# Fitting a minibinder to holo-[acyl-carrier-protein] synthase

A site that mixes oily and charged side chains poses a chemical problem: a binder must displace water from the surface while leaving charged groups with suitable partners. This largely helical site on holo-[acyl-carrier-protein] synthase from Campylobacterota sets aromatic rings among both basic and acidic residues.

The target sequence is: MKIGTDIVAISRIENSITKFGDVFLDKFLNPDEKKNVLKIESIAGLWASKEAISKALGCGIGKDLSFKDIIIFKDEKNAPHFRLEKKAQEKHQIKESSLSISHDGGFAIGVVVIIL

The starting minibinder, 90 residues long, is: VDKFKIAALMDANALTILDALNDGKTKAEIDISDYMNPENYYEAAGGDKKAGEKEYKKVEKLLKKILKKSGGDPEAFEKLADKQVDEMLQ

Predicted complex (target, then binder):
């Protein structure tokens, strides 16, 4: 069982969006994720969640796992989940997972539990 | 090579390194190349692997310099990285 957590200042993500717009979003978010996000707080939540997932896997975001390898989605009850892109799933072999995302007070938090 | 895309990649890579510093990793524990993906730079160069590799190495060198100058301090690293990204956009 692996746990990953990440906290990010929403303003930090906002600054990158202000500078780079869709170029930043497109490097970080998949098309479906981008269409479903209405607020900067939610975007920061996705960033924190993808970072948290990378920490639980023990590699961080970089050469072994990209932001685009991680696909976050919501179920019919509006609860967040994730899956890995096929090559990343074959590499990392996730069996079970649970994801929680929150934001308040200018920060966004991602928490994940992963069973390998 | 799209310089705007390179600056955006440096910004994203710097944020990932900043996250590691905020988690308590020291500058000695951070290998900049572990936080970068060369494939993203090849894409920013329009698929030109040689041109993309050149930009990757340039950004890697800049991030190594910034990490060293920061002393591994997260606030110093953030300020130096933001300054470098802003300079790339001008």
């Amino acid at each position: 069982m692996k746990i990953g957590t990440d906290i990010v200042a929403i303003s930090r993500i906002e600054n990158s969006i202000t500078k780079f717009g869709d170029v930043f979003l497109d490097k970080f978010l998949n098309p479906d994720e981008k269409k479903n996000v209405l607020k900067i707080e939610s975007i920061a939540g996705l960033w924190a969640s993808k970072e948290a997932i990378s920490k639980a896997l023990g590699c961080g975001i970089g050469k072994d796992l990209s932001f685009k390898d991680i696909i976050i989605f919501k179920d019919e009850k509006n609860a967040p989940h994730f899956r890995l892109e096929k090559k990343a799933q074959e590499k990392h072999q996730i069996k079970e997972s649970s994801l929680s995302i929150s934001h308040d007070g200018g920060f966004a938090i991602g928490v994940v539990v992963i069973i390998l | 090579v799209d310089k705007f895309k390179i600056a955006a990649l440096m910004d994203a890579n710097a944020l990932t390194i900043l996250d590691a510093l905020n988690d308590g990793k020291t500058k000695a524990e951070i290998d900049i190349s572990d936080y970068m993906n060369p494939e993203n730079y090849y894409e920013a160069a329009g698929g030109d692997k040689k041109a993309g590799e050149k930009e990757y190495k340039k950004v890697e060198k800049l991030l190594k310099k910034i990490l060293k100058k920061s002393g591994g301090d997260p606030e110093a690293f953030e300020k130096l990285a933001d300054k470098q990204v802003d300079e790339m956009l001008q």

All structures and changes in binding described here are computational predictions, unconfirmed by measurement. Each round mutates the current lead, initially the starting binder, and is compared with it.

## Round 1: valine in place of Thr16

What happens when a hydroxyl in binder helix 1 becomes a methyl? The modelled interaction gets stronger, and the mutation is kept. Threonine rests against target Ile61, whereas valine also reaches target Trp47 and Phe67. A similarly shaped but wholly nonpolar side chain probably suits these oily neighbors better.

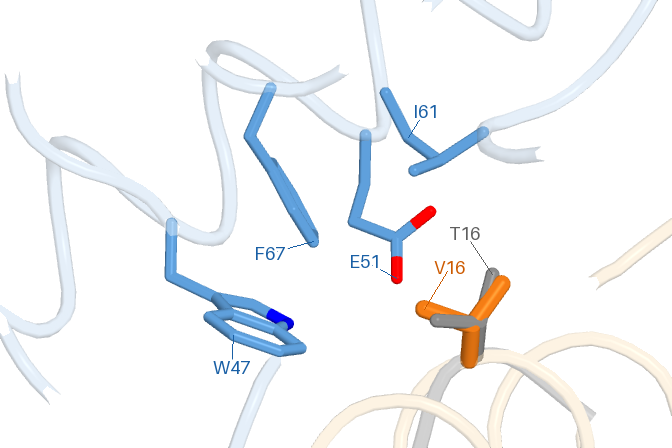
Valine (orange) in place of Thr16 (gray), with target Trp47, Glu51, Ile61 and Phe67 in blue. Dashes in these pictures mark polar contacts in a single prediction; only those that persist from model to model count as bonds in the text.

## Round 2: isoleucine in place of Leu15, valine in place of Tyr35, aspartate in place of Asn40

How do these mutations fare together? They are predicted to be helpful, and all carry forward. In helix 1, isoleucine keeps leucine's contacts with target Arg12, Phe24 and Trp47. Loop position 35 still only grazes target Ile61 and Gly62, and position 40 in helix 2 has no lasting partner either way. The contacts neither explain the gain nor single out a mutation.

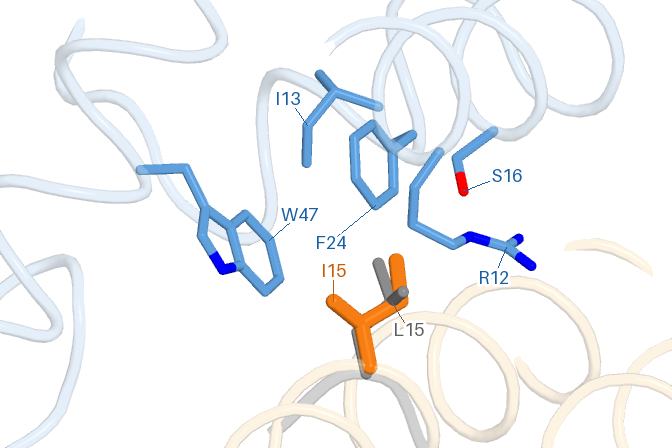
Isoleucine in place of Leu15, with target Arg12, Phe24 and Trp47.

## Round 3: alanine in place of Ser33

Does removing this loop hydroxyl matter? The change is computed to be neutral, so the current lead stays. Both residues merely brush target Lys63, suggesting little for the hydroxyl to do there.

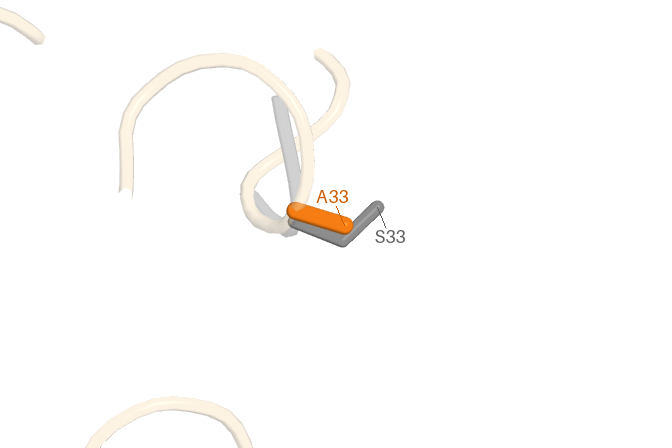
Alanine in place of Ser33, with no target residue near enough to draw.

## Round 4: glutamate in place of Asp19, tyrosine in place of Val35, aspartate in place of Glu78

What follows from resizing two acids and restoring the loop tyrosine? The modelled interaction is about the same, and none is kept. In helix 1, Glu19 remains near target Asp6 and Glu51 but trades a salt bridge with target Lys55 for a hydrogen bond to target Trp47. Position 35 stays marginal, and Asp78 in helix 4 retains the bridge to target Arg12.

Elsewhere, binder Asp82 switches from target Arg12 to Lys19, and a backbone hydrogen bond with target Lys63 moves from binder Asp34 to Met36. Gains and losses may cancel.

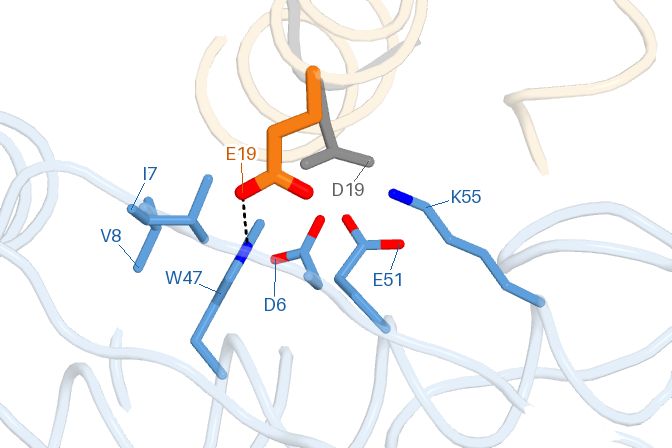
Glutamate in place of Asp19, with target Asp6, Trp47, Glu51 and Lys55.

## Round 5: tryptophan in place of Ile15, lysine in place of Val16, tyrosine in place of Asp23

What do two aromatics and a positive charge do in helix 1? They are computed to be very unfavorable and are dropped. No reliable bound arrangement emerges. Previously, Ile15 met target Arg12, Phe24 and Trp47, Val16 met target Ile61 and Phe67, and Asp23 paired with target Lys55. Crowding, a buried charge or a lost salt bridge could each contribute.

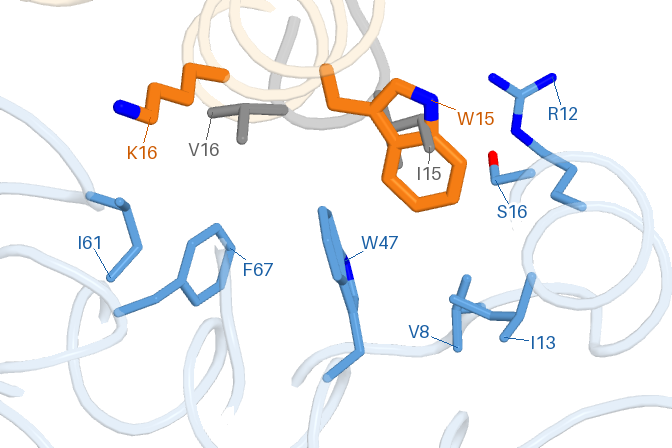
Tryptophan in place of Ile15 and lysine in place of Val16, with target Arg12, Trp47, Ile61 and Phe67.

## Round 6: leucine in place of Ala12

How does a larger nonpolar side chain fare here in helix 1? It is computed to be favorable and joins the current lead. Alanine scarcely reaches target Phe24 and Trp47. Leucine nestles against both, plus target Lys27 and Phe67, probably filling space beside the rings. Binder Glu43 also gains a salt bridge to target Lys27.

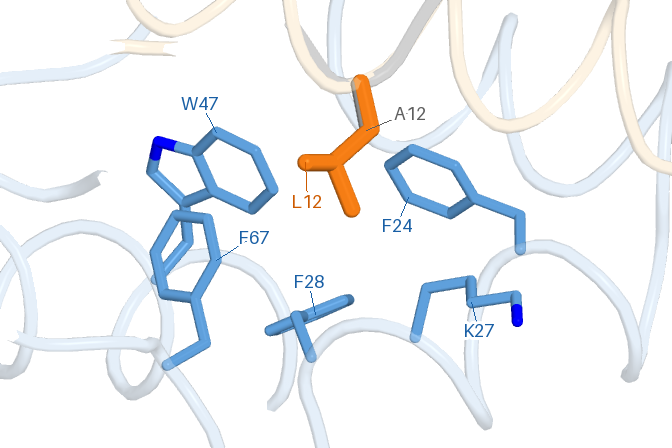
Leucine in place of Ala12, with target Phe24, Lys27, Trp47 and Phe67.

## Round 7: lysine in place of Asp34

What does reversing this loop charge do? Predicted binding holds steady, and aspartate stays. The salt bridge to target Lys63 disappears, but the backbone hydrogen bond to it survives. The bridge may be worth little, as is common where water competes for charges.

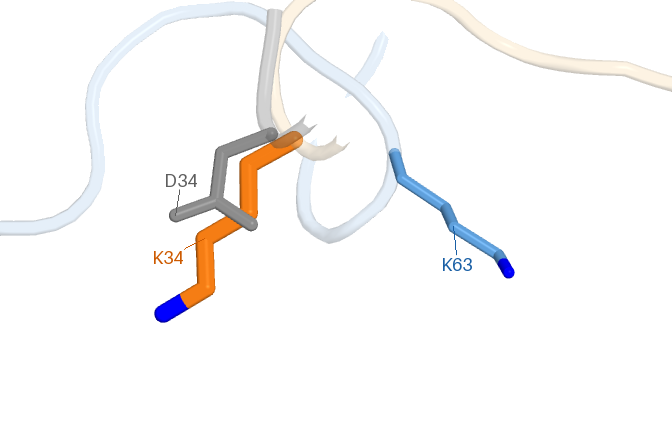
Lysine in place of Asp34, with target Lys63.

## Round 8: leucine in place of Asp34

What about a nonpolar residue at the same position? Leucine is predicted to be harmless but is not adopted. Again only the backbone bond to target Lys63 remains, an interaction that needs no side-chain charge.

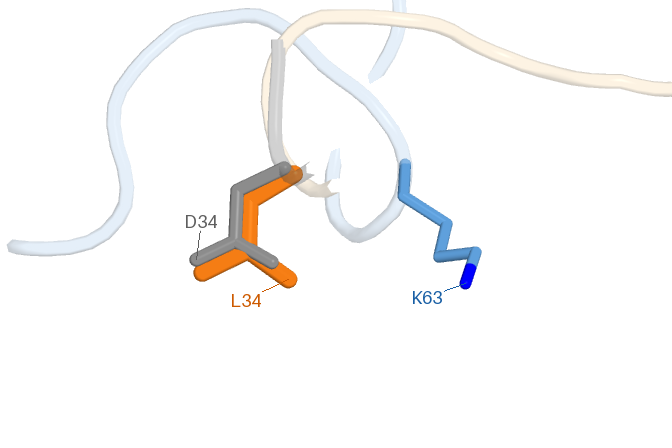
Leucine in place of Asp34, with target Lys63.

## Round 9: tyrosine in place of Phe4

Does adding a hydroxyl early in helix 1 matter? The modelled interaction hardly moves, so phenylalanine stays. Either ring lies against target Phe20 and Val23. Tyrosine adds a hydrogen bond to the backbone of target Lys19, which perhaps only replaces one with water.

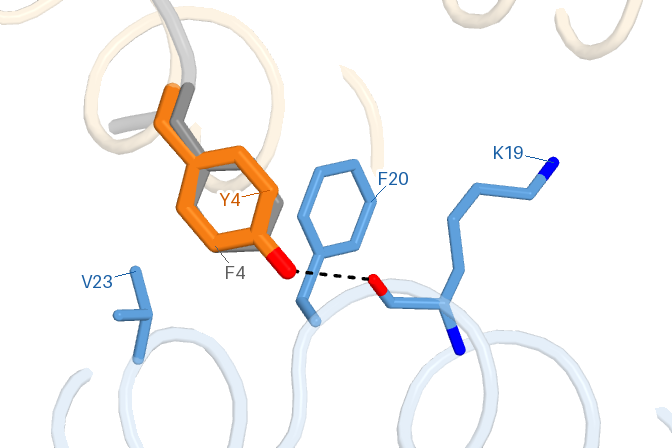
Tyrosine in place of Phe4, with target Lys19, Phe20 and Val23.

## Round 10: leucine in place of Ile15

What if this helix 1 position alone reverts? The effect is computed to be neutral, and isoleucine remains. Both isomers contact target Arg12, Phe24 and Trp47, so branching here seems unlikely to explain round 2 by itself.

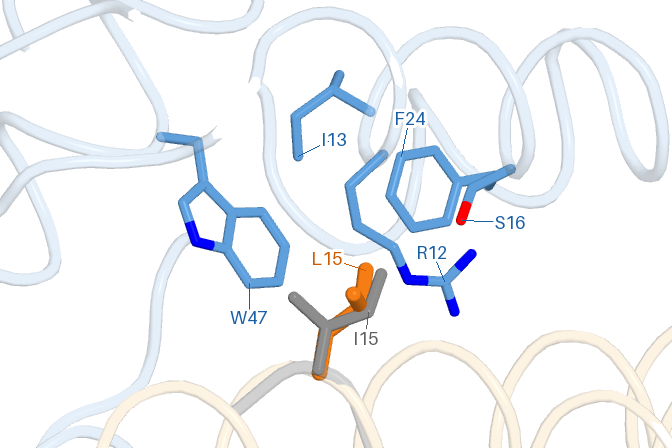
Leucine in place of Ile15, with target Arg12, Phe24 and Trp47.

## Round 11: aspartate in place of Met36

How does an acid fare at this loop position? The modelled interaction gets weaker, and methionine is retained. Methionine lightly touches target Lys63, while aspartate finds no steady partner. Binder Val16 also loses contact with target Ile61, suggesting that methionine supports nearby packing indirectly.

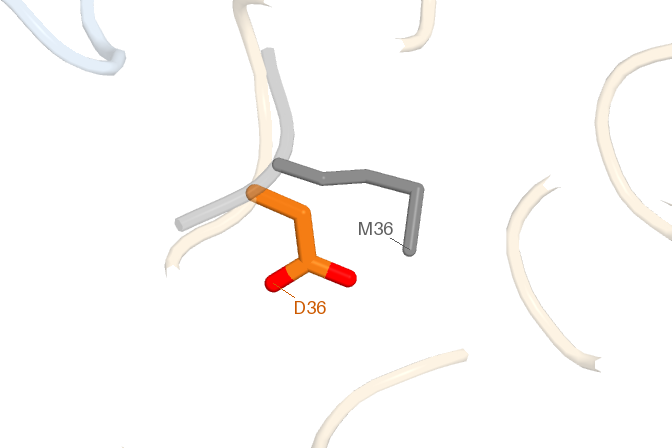
Aspartate in place of Met36, with no target residue near enough to draw.

## Round 12: tyrosine in place of Asp19

What happens when this helix 1 acid becomes aromatic? The mutation is predicted to be very harmful and is discarded. Aspartate bridges to target Lys55 despite lying near the like charges of target Asp6 and Glu51. With tyrosine, the binder cannot be placed confidently. The ring may be too bulky or too nonpolar for this charged cluster.

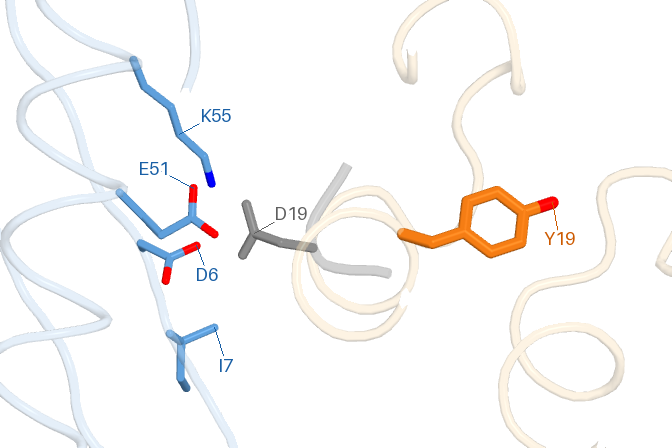
Tyrosine in place of Asp19, laid onto the earlier pose, with target Asp6, Glu51 and Lys55.

## Round 13: aspartate in place of Leu12

What does a negative charge do at this point in helix 1? It is computed to be unfavorable, so leucine stays. Aspartate forms a salt bridge with target Lys27 but gives up target Phe24, Trp47 and Phe67. The ion pair apparently cannot repay the lost nonpolar packing.

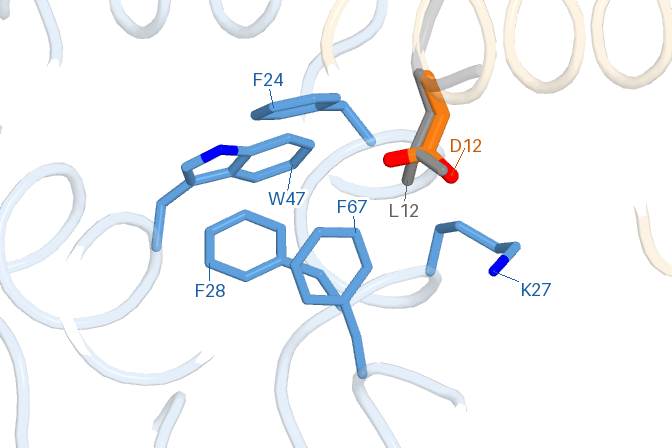
Aspartate in place of Leu12, with target Phe24, Lys27, Trp47 and Phe67.

## Round 14: lysine in place of Asp86

Does a charge reversal in helix 4 matter? It is predicted to be harmless, and the current lead stands. Lysine loses aspartate's salt bridge to target Lys19 and finds no replacement, so that bridge appears dispensable.

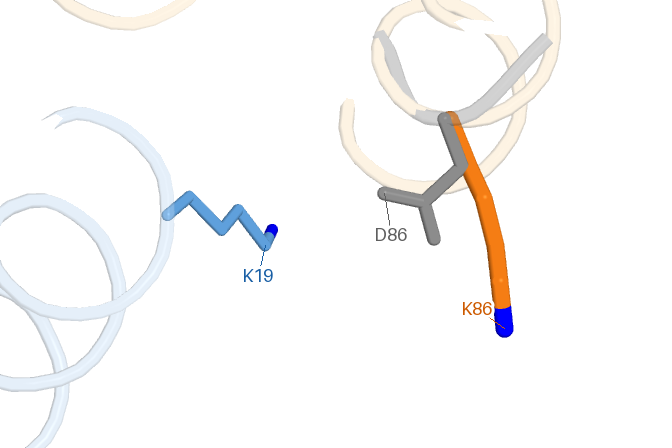
Lysine in place of Asp86, with target Lys19.

## Round 15: asparagine in place of Ala8

How does an amide fare here in helix 1? Computed binding is little changed, and alanine stays. Asparagine keeps the contact with target Phe20, adds target Val23 and Phe24, and hydrogen-bonds to that valine's backbone. However, binder Leu12 loses target Phe24 and binder Val16 loses target Trp47, possibly offsetting the gains.

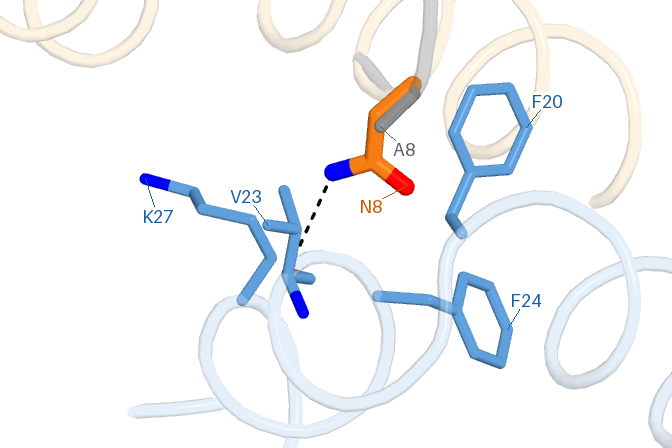
Asparagine in place of Ala8, with target Phe20, Val23 and Phe24.

## Round 16: leucine in place of Phe4

What if this helix 1 ring becomes an aliphatic chain? The modelled interaction stays level, and the mutation is not kept. Leucine also covers target Phe20 and Val23, so nonpolar surface seems sufficient without aromaticity.

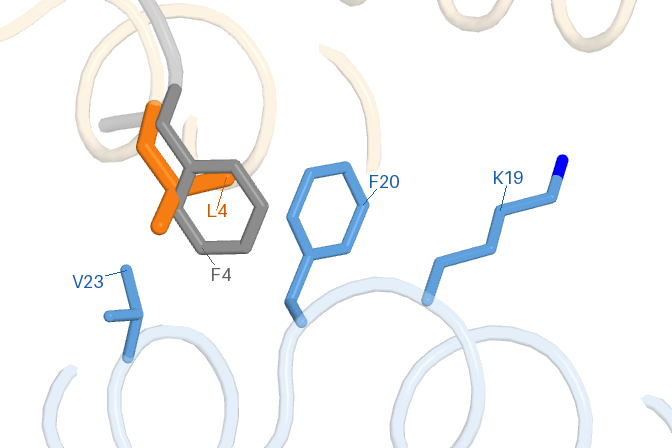
Leucine in place of Phe4, with target Lys19, Phe20 and Val23.

## Round 17: tryptophan in place of Leu18, glutamine in place of Asn22, glutamine in place of Asp34

What do these helix 1 and loop mutations do together? They are computed to be neutral and are left behind. Position 18 loses a faint contact with target Arg12, and position 22 has no steady partner either way. Gln34 keeps the backbone bond to target Lys63 without the salt bridge, while binder Pro38 gains contact with that lysine. These side chains appear peripheral.

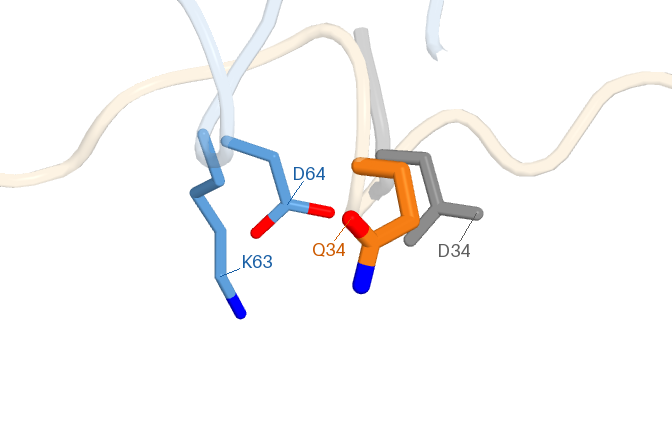
Glutamine in place of Asp34, with target Lys63 and Asp64.

## Round 18: tyrosine in place of Phe4, isoleucine in place of Ala7, lysine in place of Asp11

How does this trio along helix 1 fare? The modelled interaction gets far weaker, and the set is rejected. No dependable complex is predicted. All three original residues touch target Phe20, and Asp11 hydrogen-bonds to target Ser16. Since tyrosine alone is tolerated, suspicion falls on bulk at position 7 or charge reversal at 11, though neither is isolated.

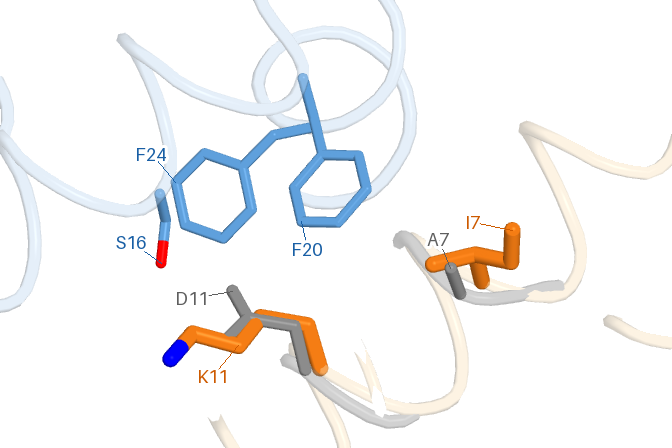
Lysine in place of Asp11 and isoleucine in place of Ala7, with target Ser16, Phe20 and Phe24.

## Round 19: leucine in place of Asp19

What if this helix 1 acid becomes a similarly branched hydrocarbon? The result is computed to be very unfavorable, and aspartate stays. Leucine cannot pair with target Lys55, and no trustworthy bound structure emerges. Yet glutamate lacks that bridge in round 4 and is tolerated alongside other mutations. The likelier need is therefore an acidic, or at least strongly polar, group among these charges.

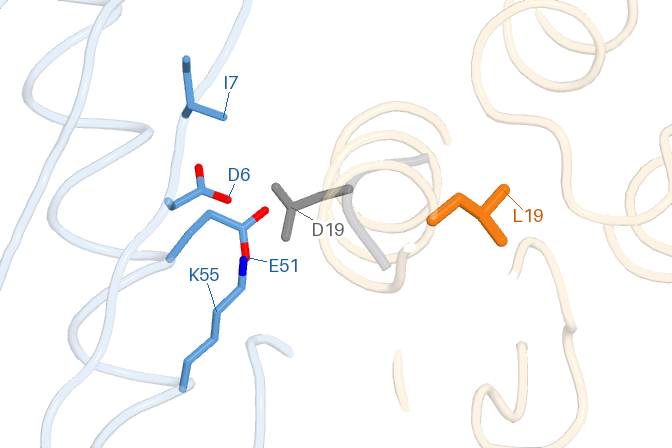
Leucine in place of Asp19, laid onto the earlier pose, with target Asp6, Glu51 and Lys55.

## What this target wants from a binder

The best design is that of round 6, predicted to bind far better than the start. It carries leucine in place of Ala12, isoleucine in place of Leu15, valine in place of Thr16, valine in place of Tyr35 and aspartate in place of Asn40.

Its sequence is: VDKFKIAALMDLNAIVILDALNDGKTKAEIDISDVMNPEDYYEAAGGDKKAGEKEYKKVEKLLKKILKKSGGDPEAFEKLADKQVDEMLQ

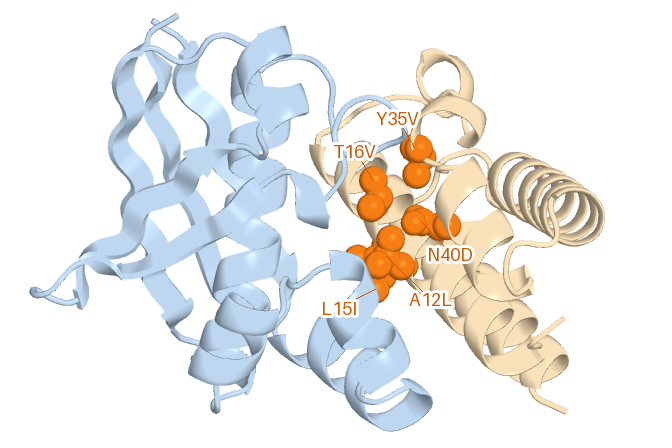
The final complex, with the target pale blue, the binder pale orange and side chains that differ from the start as orange spheres.

The predictions favor an interface carried by binder helix 1, with aliphatic side chains against target Phe24, Trp47, Ile61 and Phe67: leucine at binder position 12, isoleucine or leucine at 15, and valine at 16. Around target Phe20, binder position 4 accepts phenylalanine, tyrosine or leucine, while binder Ala7 and Asp11 are safest left alone. Val85 and Leu89 of binder helix 4 help cover the same ring.

Near target Lys55, the predictions favor an acid at binder position 19. Binder Asp23 also pairs with that lysine, although it is never varied alone. By contrast, the salt bridges from binder positions 34 and 86 each appear optional.

The predictions disfavor aspartate at binder positions 12 and 36, leucine or tyrosine at 19, and combinations that add both bulk and positive charge to the contact face of helix 1.